Interviewer: The antibody Fv covers a patch of strands, loops and helix on a DUF2835 family protein from Alteromonadaceae.

The target is: MKTYTFTLNMPYAECQDLYAEQIRFVIVRAHTGEKLQLPKENLKRFLLPNGLVGHFELKVNAQNKIISLQKLHIL

The starting Fv is: VH: QVQLVQSGAEVKKPGASVKVSCKASGYTFTSFEMHWVRQAPGQGLEWMGWIDPESGKTNYAQKVQGRVTMTADTSTSTAYMDLRSLRSDDTAVYYCARHLLGKGLDVWGQGTTVTVSS VL: DIVMTQTPLSLSVTPGQPASISCKSSQSFDRPILLLLILWYLQKPGQPPQLLIYENSNRASGVPDRFSGSGSGTDFTLKISRVEAEDVGIYYCMQDTVTPLTFGQGTKVEIK

Backbone model:
Amino acid sequence: MKTYTFTLNMPYAECQDLYAEQIRFVIVRAHTGEKLQLPKENLKRFLLPNGLVGHFELKVNAQNKIISLQKLHIL
Amino acid sequence: QVQLVQSGAEVKKPGASVKVSCKASGYTFTSFEMHWVRQAPGQGLEWMGWIDPESGKTNYAQKVQGRVTMTADTSTSTAYMDLRSLRSDDTAVYYCARHLLGKGLDVWGQGTTVTVSS
Amino acid sequence: DIVMTQTPLSLSVTPGQPASISCKSSQSFDRPILLLLILWYLQKPGQPPQLLIYENSNRASGVPDRFSGSGSGTDFTLKISRVEAEDVGIYYCMQDTVTPLTFGQGTKVEIK
């Protein structure tokens, strides 16, 4: 099990990629520096009228299967 | 230890169908997309489509849309690609390949030669 | 569709000399959550393709450090610092960010 955290602060206008049918994956940067490829649908669930904003925790197994993606409620 | 083992070579006549199998081992079959890629003799790689074994959702390349069906049997960890109405330009080596998030098509089957002789 | 264009299509190299292969995409992405990250594959004679490089520059497990990838935007490069006989084959770049997945035409590398 490996855990990554990342922060997004994207106004709604910058989130148009989440609705593009042909785009399958988006890239986020973990606080530890890694580029993480995620299915766009995993992030789309967190999109609100004020955009895609928050601190997130991603857990993956040894085979890079996403186990969980959660928005942290620290702030 | 991740391994994809494909069914053997096939010789078909135009108008026939072929069904290629791809048995996965060494990983959780339902957790990753299975892709199919073909290569005609002396040619490059051509993506044909993918299946999500968990949901059965598929996406097919436009060139083969309407002639291809991809399926997965989760009880045997085996993916299948069924190509119908074969033409001579379908002669190719057909590969299955697992998509690993972040690493693309990271493990490939050994390939299945399909020859369509007219 | 994103077209991936490789140059050269054929390369004849003296053993021990460097080789360089270019891959250009027909599009790029320049947004915080969308970057074009490409992969490089080697297909040795009679074998399936094998992954060499992912995310533009990361070597896959077991790939020698004489292989390196670089680039961003629309322009990507695979370099072999010293070509060996086992490096003979056809090299493909690929993108999997958008459907359909697309490969370059391939670059055949031979020893002269």

H: and L: mark heavy and light chain residues, numbered sequentially along each chain, and target residues have no prefix. What are the comparisons based on?

Designer: Structures and shifts in binding alike come from a model's prediction of each variant's interface, not from measurement. Each design is compared with the template, the best one so far.

Interviewer: How would binding shift if the Fv took on L:I33L?

Designer: It is predicted to stay about level. In CDR-L1, either residue rests against M10 and V26 and forms a backbone hydrogen bond with I27. Leucine also reaches L18, without evident benefit, so the template stays.

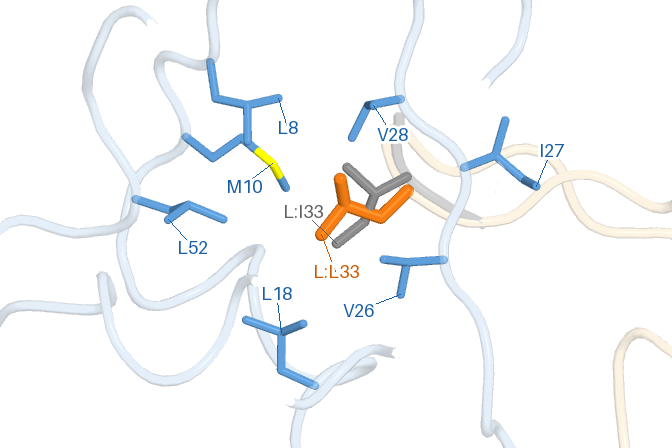
L:I33L near M10, L18, V26 and I27, with the old side chain gray, the new one orange and target residues blue. Each close-up shows one of several predicted models, with close polar atoms joined by dashes; the text goes by what most predictions agree on, which may be fewer bonds.

Interviewer: Does L:L37N compromise recognition of the target?

Designer: Yes, predicted recognition suffers. The CDR-L1 leucine lies against I27, and polar asparagine may cover that hydrophobic side chain poorly. The variant's placement is too uncertain to confirm this. Leucine stays.

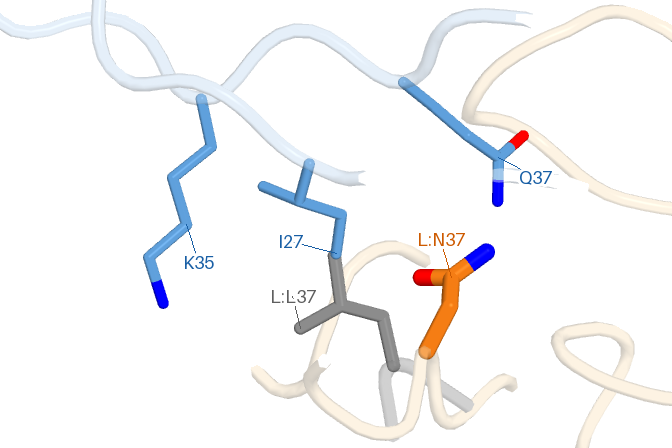
L:L37N beside I27, K35 and Q37.

Interviewer: Say we engineer in H:L100A + L:I33L. Gain, loss, or no real change?

Designer: No real change is predicted, and neither is kept. Alanine in CDR-H3 gives up contact with Q63 and N64, and neighbouring H:L101 loses its hydrogen bond to N64, while L:L33 again reaches L18.

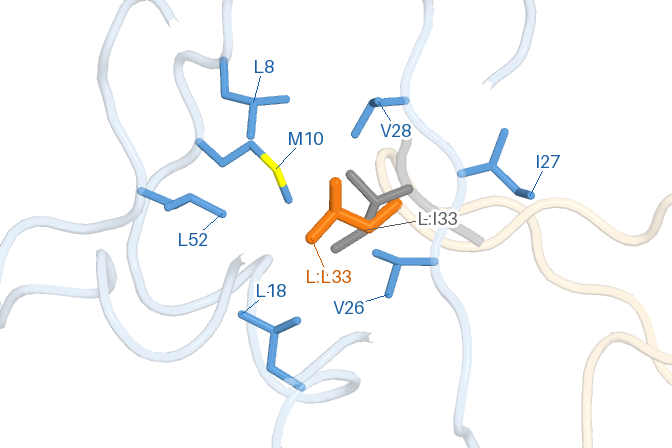
L:I33L among M10, L18 and V26.

Interviewer: Would L:T97L tighten or loosen the grip?

Designer: Tighten it, in the model. This CDR-L3 position keeps its backbone hydrogen bond with R24, and leucine adds packing against F25. Covering that aromatic ring plausibly outweighs the contact H:F32 loses with K65. This becomes the template.

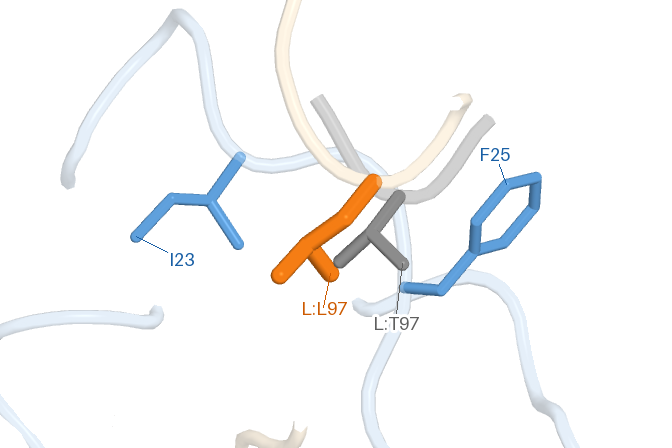
L:T97L beside I23 and F25.

Interviewer: How would binding respond to L:I33M + L:L97D?

Designer: It is expected to weaken, so the template stands. Methionine keeps the isoleucine's contacts and adds L52. Aspartate holds the backbone bond with R24 but loses F25, and L:D96 loses its own bond to R24. A charge beside the ring is a plausible cause, though neither change is isolated.

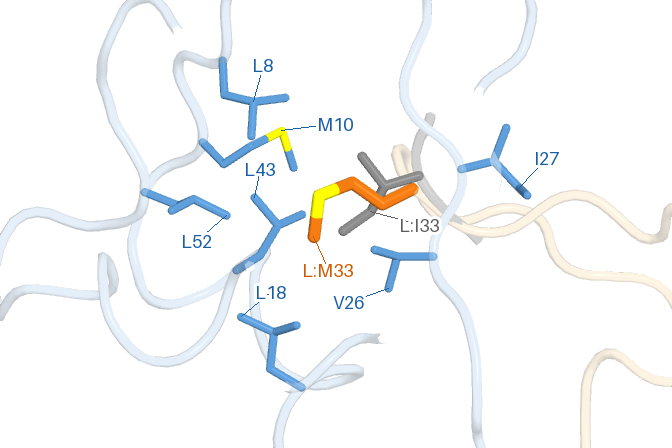
L:I33M among M10, V26 and L52.

Interviewer: Does H:L100T + L:V98S compromise recognition?

Designer: No, predicted recognition is essentially unaffected. H:L100 only grazes Q63 in this template, so threonine has little to lose by making no lasting contact. Serine in CDR-L3 still touches Q22 and adds a hydrogen bond to its backbone. Neither carries forward.

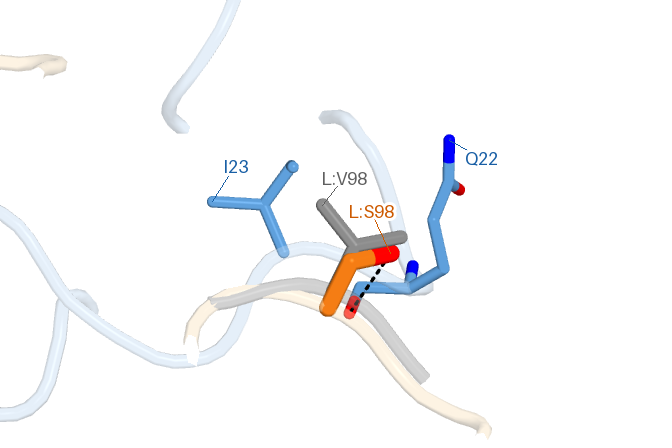
L:V98S beside Q22 and I23.

Interviewer: Say we put in H:H99W. Gain, loss, or no real change?

Designer: A predicted loss. The CDR-H3 histidine sits against F25, and tryptophan touches both F25 and R24, but H:G102 loses its backbone hydrogen bond to Q37. The larger ring may displace the loop. Histidine stays.

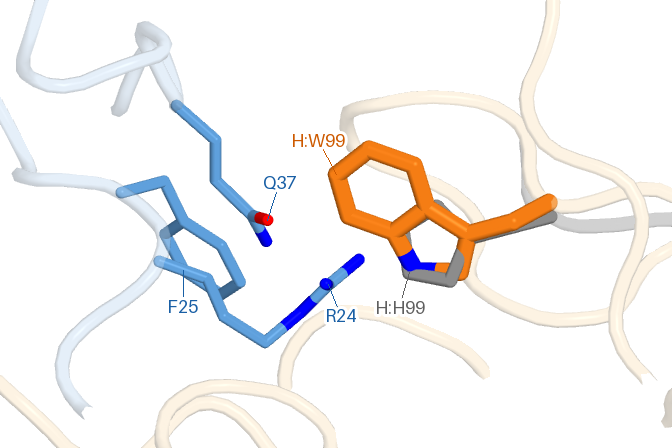
H:H99W near R24, F25 and Q37.

Interviewer: Would L:L37E tighten or loosen the grip?

Designer: Neither, by the prediction, so it is not kept. Glutamate preserves the contact with I27 and adds a salt bridge to K35. Its longer chain and charge pairing may explain why it is tolerated where asparagine is not.

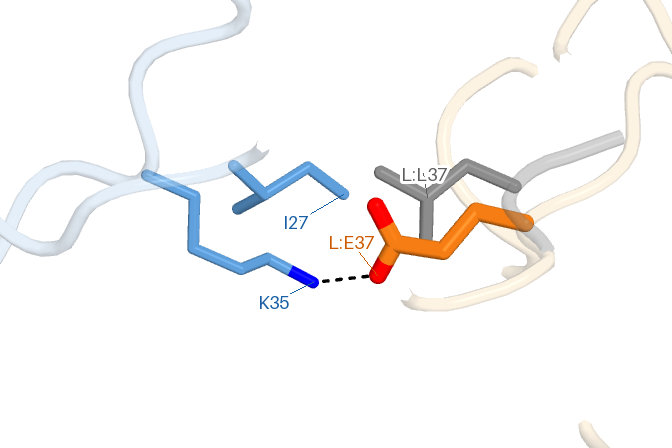
L:L37E beside I27 and K35.

Interviewer: How would binding shift with L:R31L + L:D96L?

Designer: The model expects it to weaken. In the template, L:R31 forms a salt bridge with D17 and a hydrogen bond to the backbone of E14, while L:D96 has a backbone hydrogen bond to R24. Leucine side chains offer no polar pairing, but without a reliable structure the blame cannot be divided. Both are dropped.

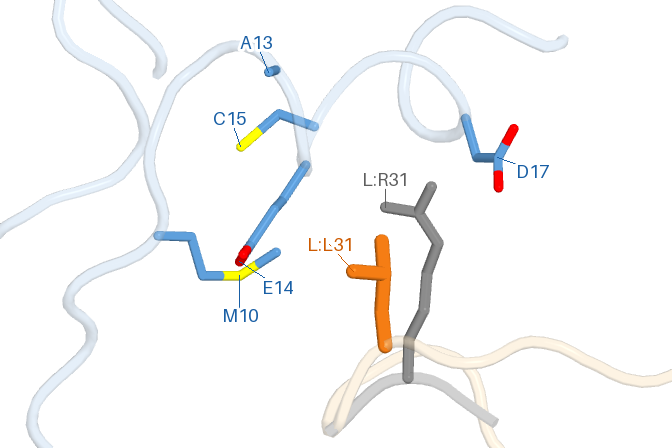
L:R31L near E14 and D17.

Interviewer: Does L:L34G compromise recognition?

Designer: Yes, predicted recognition falls sharply. This CDR-L1 leucine nestles against D17 and I23. Glycine removes the side chain and may make the loop floppier, though the variant cannot be placed with confidence. The template keeps leucine.

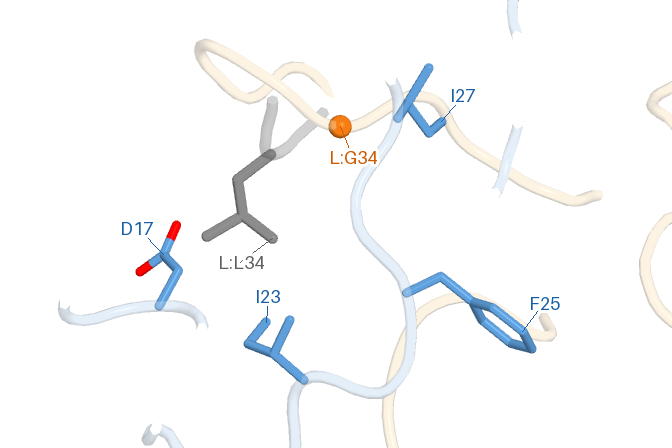
L:L34G near D17, I23 and F25.

Interviewer: Suppose we introduce H:F32H. Gain, loss, or no real change?

Designer: A computed gain, giving a new template. Either ring in CDR-H1 leans on Q63, and H:L100 now settles against Q63 too. The contacts offer little explanation beyond that.

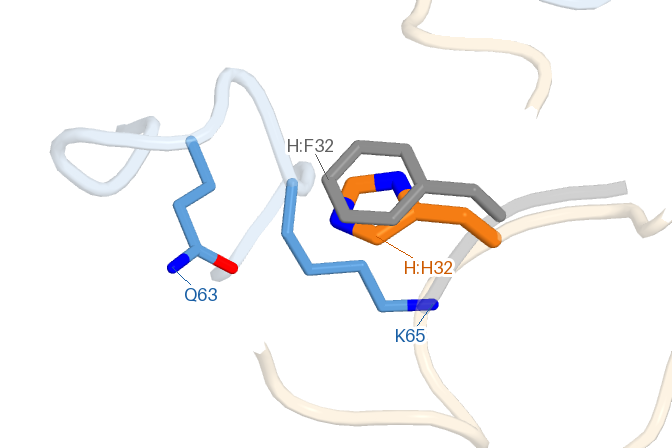
H:F32H beside Q63 and K65.

Interviewer: Would L:L35E tighten or loosen the hold?

Designer: Tighten it, as modelled, and it carries forward. This CDR-L1 position trades packing against I27 for a salt bridge with K35, which suggests that an acid suits the spot beside that lysine. Q37 also gains contact with L:L37 and a hydrogen bond with L:E55.

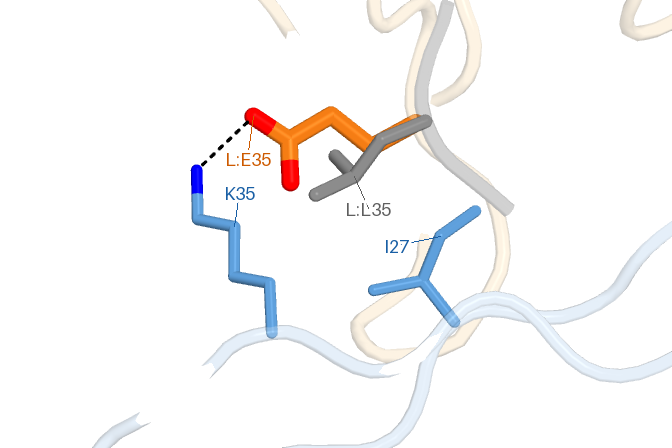
L:L35E beside I27 and K35.

Interviewer: How would binding move if the Fv took on L:V98L?

Designer: It is predicted to hold steady. Valine touches Q22, and leucine extends to I23 as well, but the extra reach brings no clear advantage. Valine stays.

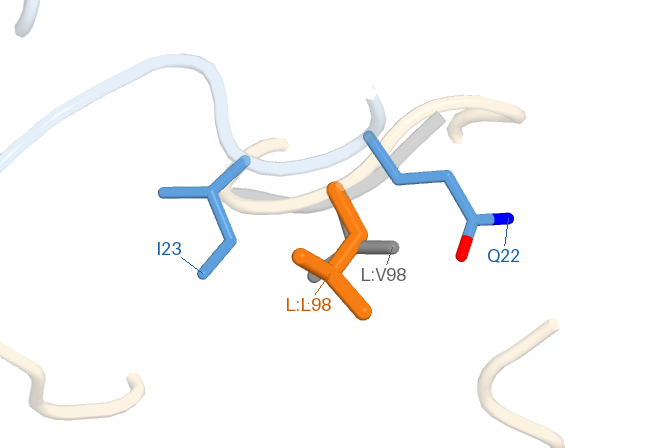
L:V98L beside Q22 and I23.

Interviewer: Does H:L100I + L:I33L compromise recognition?

Designer: No, predicted recognition improves, and both enter the template. Isoleucine keeps the contact with Q63, L:L33 adds L18, and L:P32 now meets E14. L:I33L alone is neutral in the starting design, which hints at a role for isoleucine, but the surroundings now differ, so the credit goes to the pair.

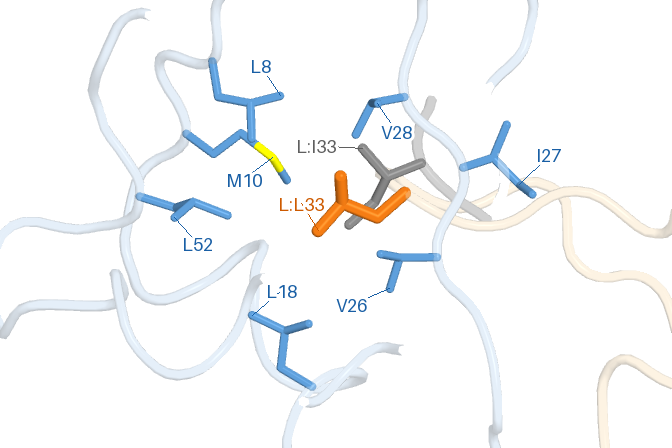
L:I33L among M10, L18, V26 and I27.

Interviewer: Say we engineer in H:I100A. Gain, loss, or no real change?

Designer: A loss, in the prediction, so isoleucine stays. Alanine lets go of Q63, as does H:H32, while L:P32 loses E14 and L:L37 loses Q37. Isoleucine may help seat this version of the interface. The effect seems to depend on context, since the earlier pairs replacing leucine with alanine or threonine are neutral.

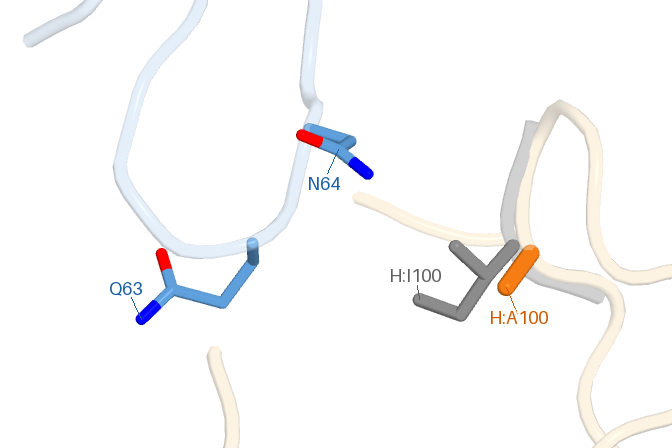
H:I100A beside Q63 and N64.

Interviewer: Which design ranks highest overall?

Designer: The one carrying H:F32H + H:L100I + L:I33L + L:L35E + L:T97L. Its predicted binding is far better than that of the start, and its interface is modelled with confidence.

Its sequence is: VH: QVQLVQSGAEVKKPGASVKVSCKASGYTFTSHEMHWVRQAPGQGLEWMGWIDPESGKTNYAQKVQGRVTMTADTSTSTAYMDLRSLRSDDTAVYYCARHILGKGLDVWGQGTTVTVSS VL: DIVMTQTPLSLSVTPGQPASISCKSSQSFDRPLLELLILWYLQKPGQPPQLLIYENSNRASGVPDRFSGSGSGTDFTLKISRVEAEDVGIYYCMQDLVTPLTFGQGTKVEIK

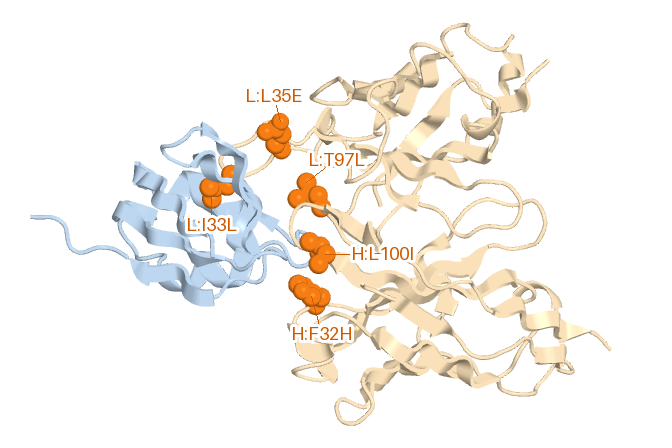
The whole final complex, with the target pale blue, the binder pale orange and side chains that differ from the start as orange spheres.

Interviewer: What does this target want from a binder?

Designer: The predictions favor a hydrophobic centre. Leucines at L:34, L:37 and L:97 cover I23, I27 and F25 respectively, and leucine or isoleucine at L:33 meets M10 and V26. H:L101, never varied, spans F25, Q37, P39 and I66, while backbone hydrogen bonds tie the light chain loops to Q22, R24 and I27.

Around that centre they favor complementary charges, with glutamate at L:35 for K35 and probably arginine at L:31 for D17. H:E33 and H:E54 pair with R24 and K65, though their worth is untested. Beside Q63, the preference is for histidine at H:32 and isoleucine at H:100, whereas L:98 appears tolerant.

They disfavor glycine at L:34 most strongly, along with asparagine at L:37, bulky tryptophan at H:99 and trimming H:I100 to alanine. On the evidence of paired changes only, they also argue against aspartate at L:97 and against replacing both L:R31 and L:D96 with leucine.